# A nanobody against the helical face of a DUF4398 protein

An exposed valine lies in the middle of a helical site on the DUF4398 domain-containing protein from a Bdellovibrionales bacterium, with other nonpolar side chains beside it and charged ones nearby. The binder directed at this site is a nanobody (VHH). Every structure and outcome described here is computed, and none is measured.

Target sequence: MKILKWADIKKLSAFFILVLLSACAGPKPAEELVLAKVALEAAKEVGAASAASGYWYRAEENYRKGQEALKSNYNYDAREFFIQAKNYAEKAENSTRLKKFKSGESYP

Starting nanobody: EVQLVESGGGLVQAGGSLRLSCVASGILTDDHALAWYRQPPGNERDWVATILNDATFYADSVKGRFTVSRDNAKNTLYLQMNSLEPEDTATYYCWDYNKGIWGQGTLVTVSS

The two are predicted to dock like this:
């Protein structure tokens, strides 16, 4: 009595290869893209593009790299770039709000 | 073919309210990320609000006055605009992040 058929071994091998390929590509980072864009929009609205230009530039650069990685199906890289874009956009916004608070400027 | 159609714009006095609608020709689910933008006369298109799942995000200029919501059964995105100011005068557009499409816009004019 055969414990395992040759055809079953081939099916398991093909399934394992498909699982590995899916894991390498990763899920598309749709939520991370939207959250990064929202963070960029919020930072832009408070004037961070000029008031915190270093953080702003890094946020935009990471967002662009995320989009490039997404086009190439490097979904893990794209996700990381969008997370970094969000983080830098939030730093740009926070830096801008702090500068306005210290200057006594009306805060929106 | 996917389309977004805005409606509900018009002339309103400062302090008044309007409710904008954006009807999508496709099925909306909570996974859809949708936004309102506005373009004041002679200016660039500015972000207003975003809804993703149950999370909502607002520009500082509209926080506390505007509410974004959706009714997936009607494939419709809403913007409730209260305490309107003349600075809110703009053409309002809805945006679908998932499909990368804009609506045609609805004009809101707020008189002093």

Residues are numbered sequentially along each chain, without an antibody numbering scheme.

That valine, target V38, initially meets the binder's framework residue W47 and CDR2 residues T50 and F57. One helical turn away, target V34 meets A33 of CDR1, L52 of CDR2 and Y97 of CDR3. In the binder's framework, Y37 hydrogen-bonds to target E41, D60 and S61 hydrogen-bond to target E45, and D60 forms a salt bridge with target R97. Each variant is built from the running best and compared with it.

## CDR2 and CDR3 along the helix

The variant N53F/F57I is far less likely to bind, by the model. In the starting CDR2, N53 only grazes target E31, while F57 lies against target L35 and V38. The variant has no reliable placement. Isoleucine may cover that nonpolar pair less well than a ring does, though either edit could be responsible.

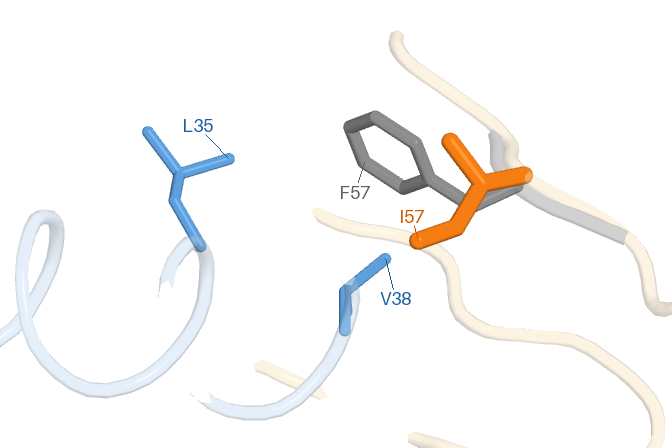
F57I beside target L35 and V38, overlaid on the earlier pose, with the old side chain gray, the new one orange and target residues blue. Each close-up shows one of several predicted models, with close polar atoms joined by dashes; the discussion ignores those that don't recur across predictions.

With L52I/Y97I, predicted affinity falls sharply. Binder L52 normally touches target E31, V34 and L35, and Y97 touches target V34 and K37. The model cannot settle on a complex, perhaps because two of the side chains around V34 change shape at once.

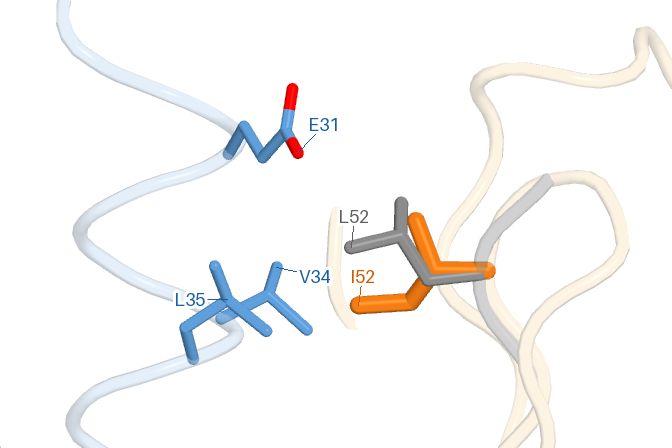
L52I near target E31, V34 and L35, overlaid on the earlier pose.

With A55R/N98L, predicted affinity rises. Neither original residue holds a steady contact. Now R55 in CDR2 brushes target E31 and L35, and L98 in CDR3 rests on target A30. Leucine plausibly extends the nonpolar interface, while arginine brings positive charge toward a glutamate. Their contributions cannot be separated, and both pass into the new running best.

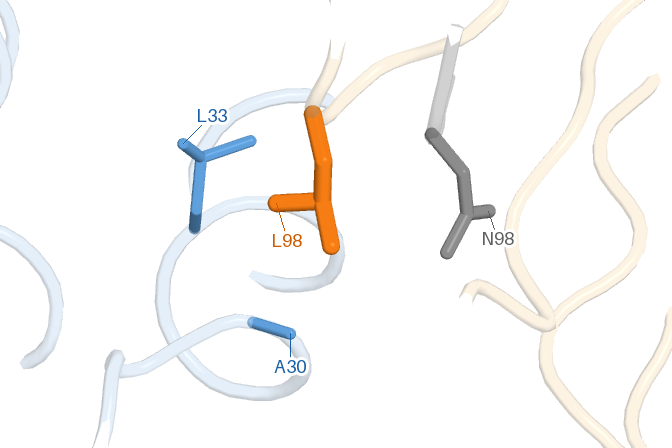
N98L beside target A30 and L33.

Y97K/L98N is predicted to be very harmful. In the running best, Y97 spans target L33, V34 and K37, and L98 covers target A30. The variant yields no dependable pose. Since the starting design docks with N98, suspicion falls mainly on K97, which replaces a ring with a positive charge near target K37.

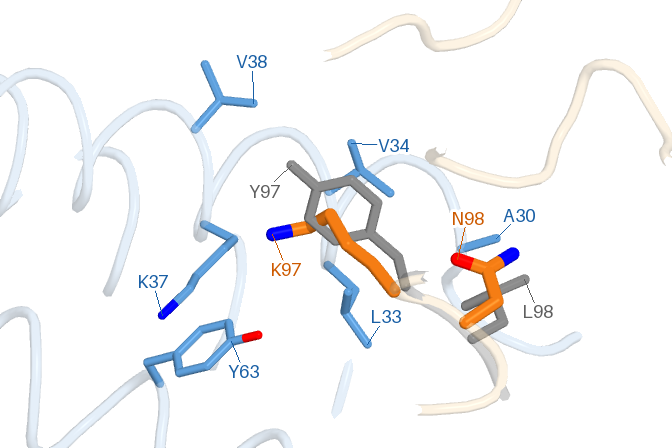
Y97K/L98N overlaid on the earlier pose, with target residues including A30, L33, V34 and K37.

Predicted affinity is much lower for L52N/Y97F. Binder F97 keeps the tyrosine's partners, but N52 retains only target V34, where leucine also reaches L35. Binder A33 loses its contact with V34 too. A polar amide may suit this nonpolar patch poorly, although loss of the tyrosine hydroxyl could also matter.

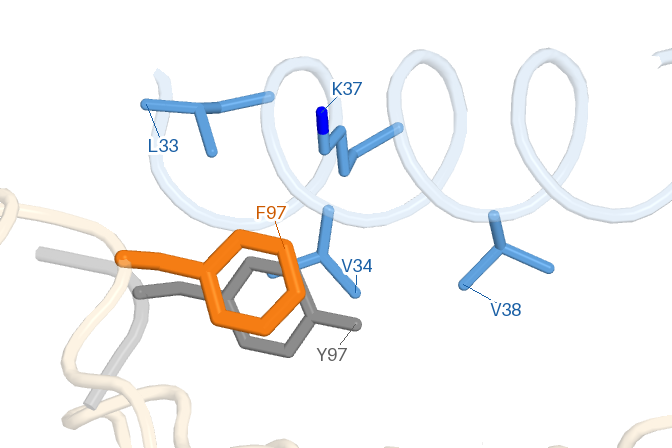
Y97F against target L33, V34, K37 and V38.

## Around target V34, L35 and V38

T50V/L52M is predicted to destabilize the complex severely. Before these CDR2 edits, T50 sits against target V38 and L52 against target V34 and L35; afterward the binder's position is uncertain. Both replacements are nonpolar, so matching the surface's general character appears insufficient. The contacts offer no more specific explanation.

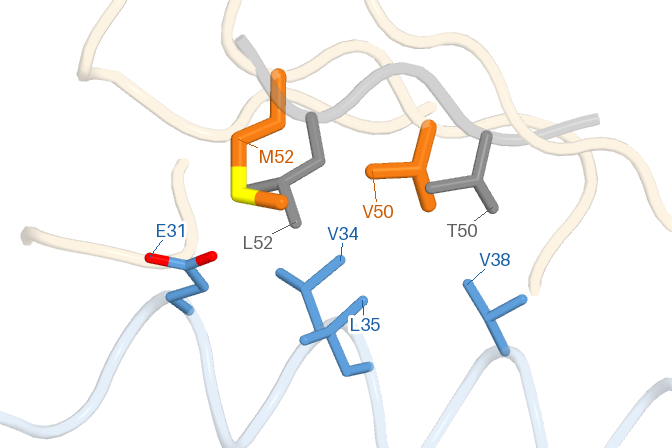
T50V/L52M beside target E31, V34, L35 and V38.

For F57W/A59Y, predicted affinity drops steeply. Binder W57 adds target V34 to the phenylalanine's L35 and V38, and Y59 leans on target E45, which alanine only skims. Binder L52 and D60 also gain packing, against target A30 and E45 respectively. However, binder A33, Y37 and T50 lose theirs against target V34, E41 and V38. The larger CDR2 rings may win local contact at the expense of the overall fit.

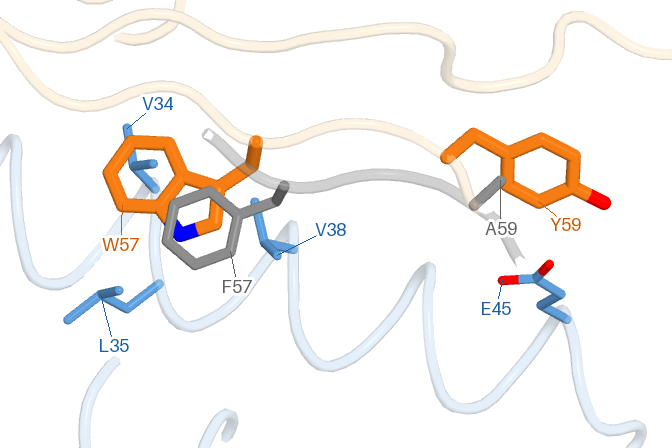
F57W/A59Y with target V34, L35, V38 and E45.

A33H/L52W makes binding much less likely in the model. Both original residues touch target V34, and the variant has no credible docking. Enlarging two side chains that converge on one valine may crowd it.

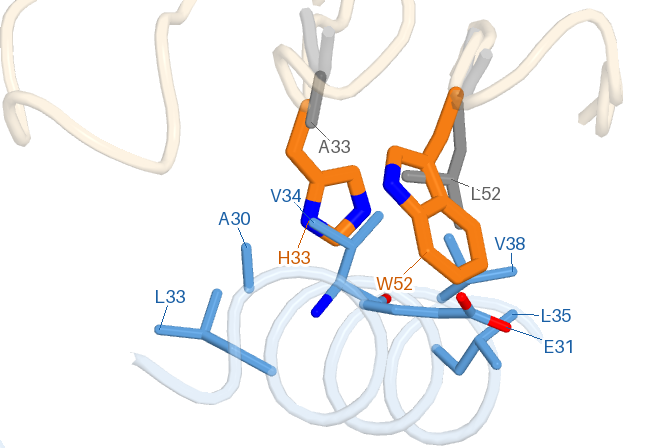
A33H/L52W overlaid on the earlier pose, around target V34 and its neighbors.

R55M/A59L is predicted to do considerable harm. Binder R55 has only glancing contact with target E31 and L35, as A59 does with target E45, yet the variant cannot be placed reliably. Such light contacts do not explain the size of the effect, though lost charge at 55 or added bulk at 59 might contribute.

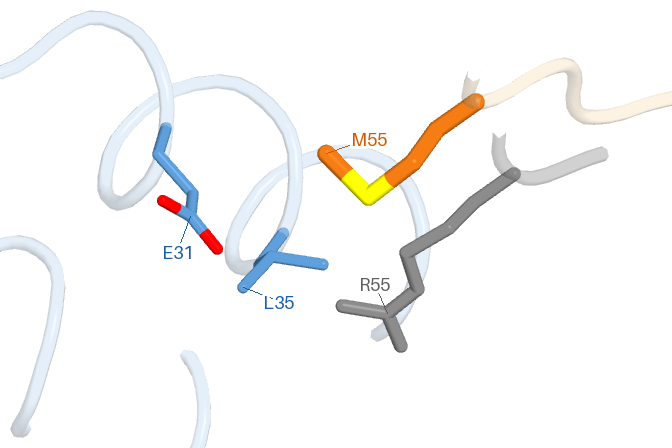
R55M near target E31 and L35.

Predicted affinity is far lower with R55I/Y97N. The edits remove the binder's charge near target E31 and its ring across target L33, V34 and K37, and no clear pose remains. Asparagine is probably too short and polar to cover that stretch, although its effect is not isolated.

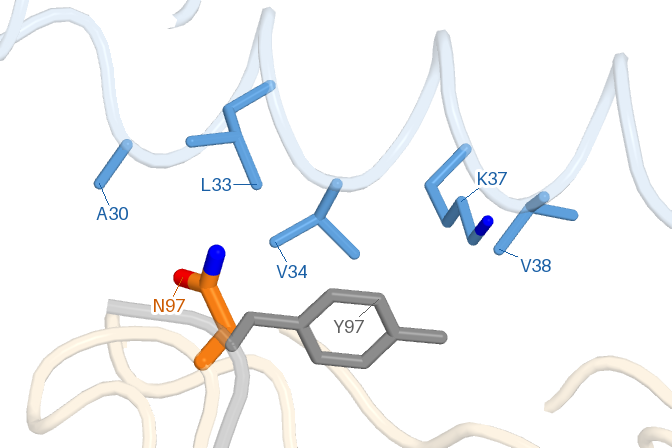
Y97N overlaid on the earlier pose, near target L33, V34 and K37.

R55N/F57G greatly destabilizes the predicted complex. The arginine near target E31 is again gone, and glycine offers no side chain to target L35 and V38. The model finds no convincing arrangement, consistent with a need for cover over that pair.

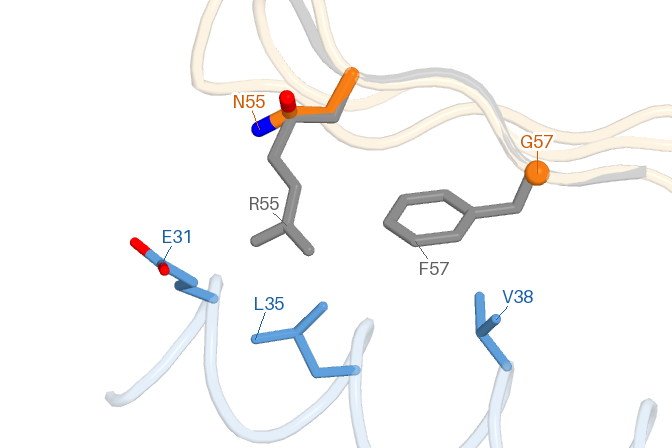
R55N/F57G overlaid on the earlier pose, beside target E31, L35 and V38.

With T50S/L98P, modelled affinity falls a long way. Serine lacks the methyl group that T50 can present to target V38, while proline replaces the leucine on target A30 and restricts the CDR3 backbone. Either change could account for the unresolved pose.

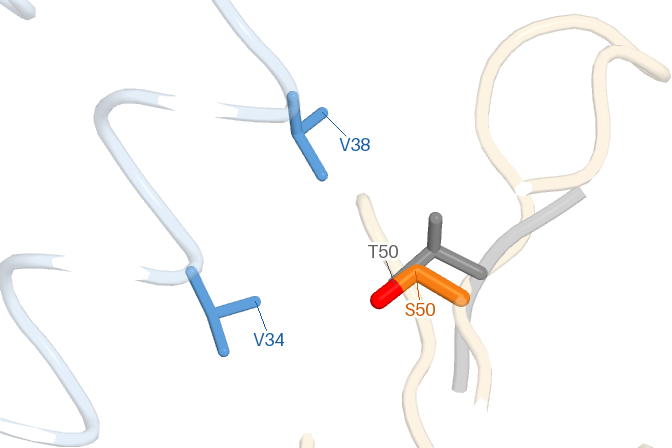
T50S beside target V34 and V38.

L52Y/F57L is much less likely to bind, according to the model. Binder L52 and F57 together cover target V34, L35 and V38, and the variant gives no trustworthy contacts to compare. A ring added at 52 apparently does not make up for one removed at 57.

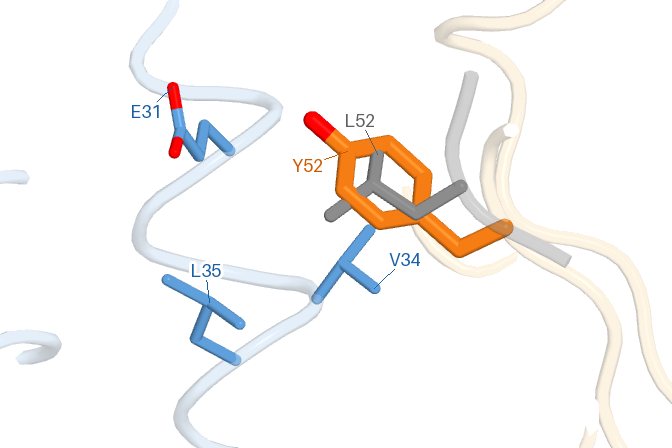
L52Y near target E31, V34 and L35.

L52W/F57Y is predicted to be strongly destabilizing. The same binder positions over target V34, L35 and V38 are now both aromatic, but the docking is uncertain. The bulk of tryptophan or a new hydroxyl beside the nonpolar patch may be the obstacle.

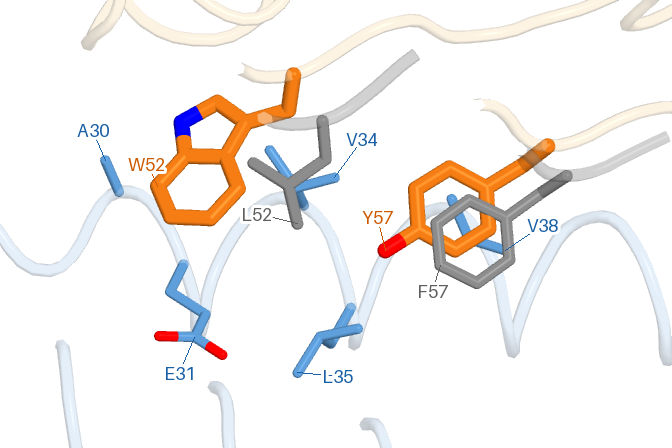
L52W/F57Y with target A30, E31, V34, L35 and V38.

## The loops near target A30 and V34

A33Y/L52R lowers predicted affinity. Both original residues meet target V34, but the variant adopts a different pose. Binder Y33 lies against target L35, V38, K86 and E90 and hydrogen-bonds to E90, while R52 just reaches target E90 and E93. These contacts belong to another arrangement, which the model favors less.

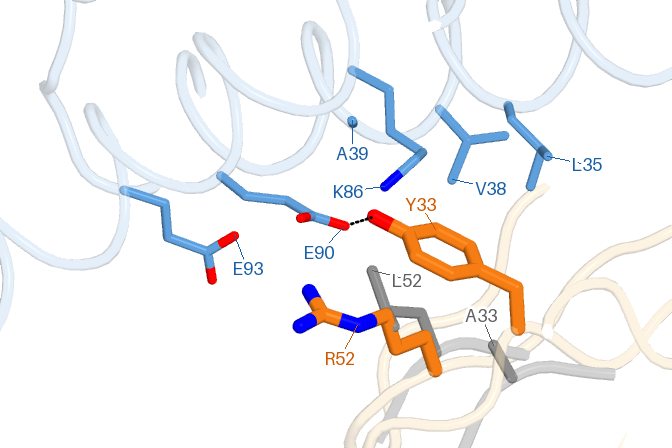
A33Y/L52R near target L35, V38, K86, E90 and E93, with the old binder overlaid on the new pose.

A33Y/L98S is predicted to be highly harmful. It enlarges the small binder residue facing target V34 and swaps the leucine on target A30 for a short polar one. No reliable complex emerges, and crowding and lost nonpolar contact are both plausible causes.

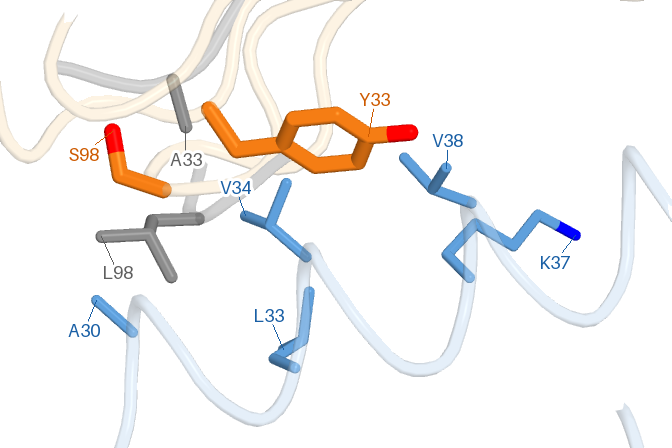
A33Y/L98S overlaid on the earlier pose, near target A30, L33 and V34.

L52Y/G100D raises predicted affinity. Binder Y52 covers target A30, E31 and V34, where leucine covers V34 and L35, and binder A33 eases away from V34. Position 100 in CDR3 has no steady contact before or after. The ring's reach toward A30 is the visible explanation, but an indirect effect of D100 remains possible. The result also suggests that L52Y/F57L suffers from losing F57 or from lacking D100. Both edits join the running best.

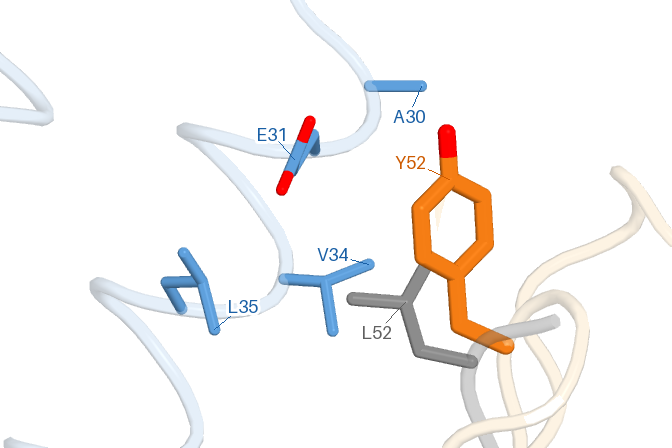
L52Y beside target A30, E31, V34 and L35.

With A33Q/L98M, predicted affinity is much lower. Binder Q33 contacts target A30 and V34 and hydrogen-bonds to the A30 backbone, whereas alanine only grazes V34. Meanwhile M98 meets target K28 instead of the leucine's A30 and L33. The new hydrogen bond apparently cannot offset the lost leucine contacts or the extra bulk in CDR1.

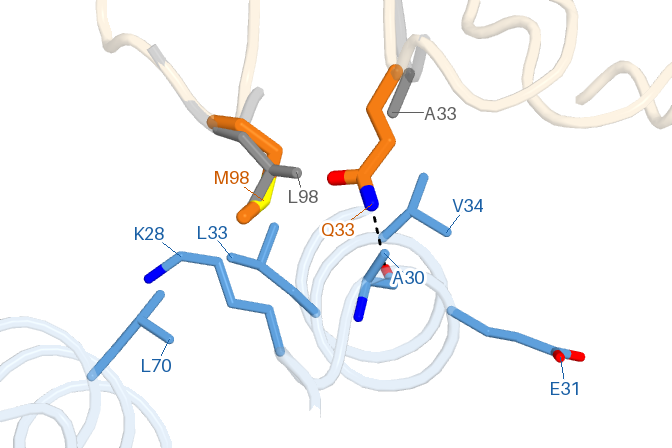
A33Q/L98M with target residues including K28, A30, L33 and V34.

Y52L/L98V is less likely to bind, by the model. Binder L52 keeps target E31 and V34 but gives up A30, and the shorter V98 loses target L33 and scarcely reaches A30. Binder A33 and W47 regain contact with target V34 and A42 respectively. Because both edits withdraw from A30, covering that part of the helix seems to matter.

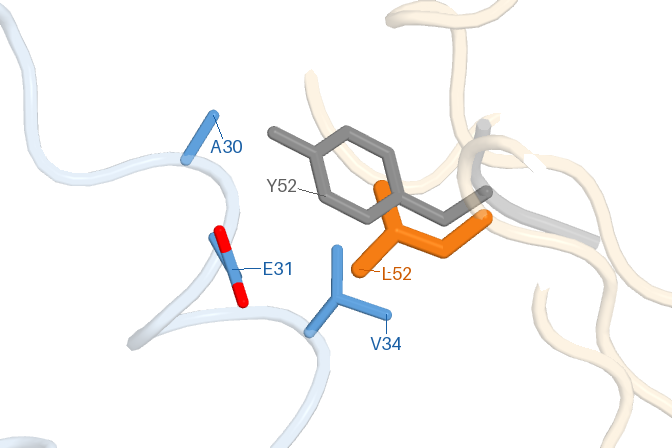
Y52L beside target A30, E31 and V34.

## The whole interface

The best design overall carries L52Y/A55R/N98L/G100D. Its predicted affinity is far higher than that of the starting nanobody, and its interface is modelled with confidence.

Final nanobody: EVQLVESGGGLVQAGGSLRLSCVASGILTDDHALAWYRQPPGNERDWVATIYNDRTFYADSVKGRFTVSRDNAKNTLYLQMNSLEPEDTATYYCWDYLKDIWGQGTLVTVSS

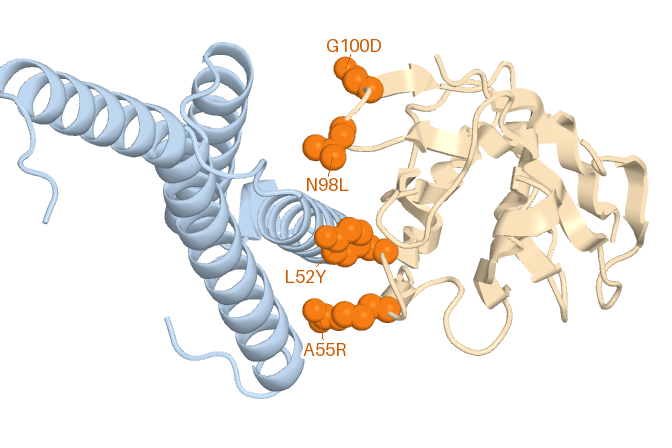
The final complex, with the target pale blue, the binder pale orange and the side chains that differ from the start as orange spheres.

The predictions favor a closely fitted cover over the target's nonpolar strip from A30 to V38. On the binder, this means W47 and a compact T50 against target V38, a phenylalanine at 57 over target L35 and V38, and an aromatic ring at 97 across target L33, V34 and K37, with W95 also meeting K37. Tyrosine at 52 and leucine at 98 extend the cover to target A30.

Around that strip, the favored design supplies polar partners. Binder R55, E44 and D60 form salt bridges with target E31, K44 and R97 respectively. Binder Y37 hydrogen-bonds to target E41, and S61 and the D60 backbone to target E45, although D60 also brings a like charge close to E45. No variant edits these framework residues.

The predictions argue against enlarging binder A33 or A59, removing the rings at 57 and 97, placing tryptophan at 52 or 57, and replacing T50, R55 or L98. Since every variant pairs two edits, these preferences are inferences. Added contact tends to be favored where it extends the interface while leaving the fit around target V38 intact.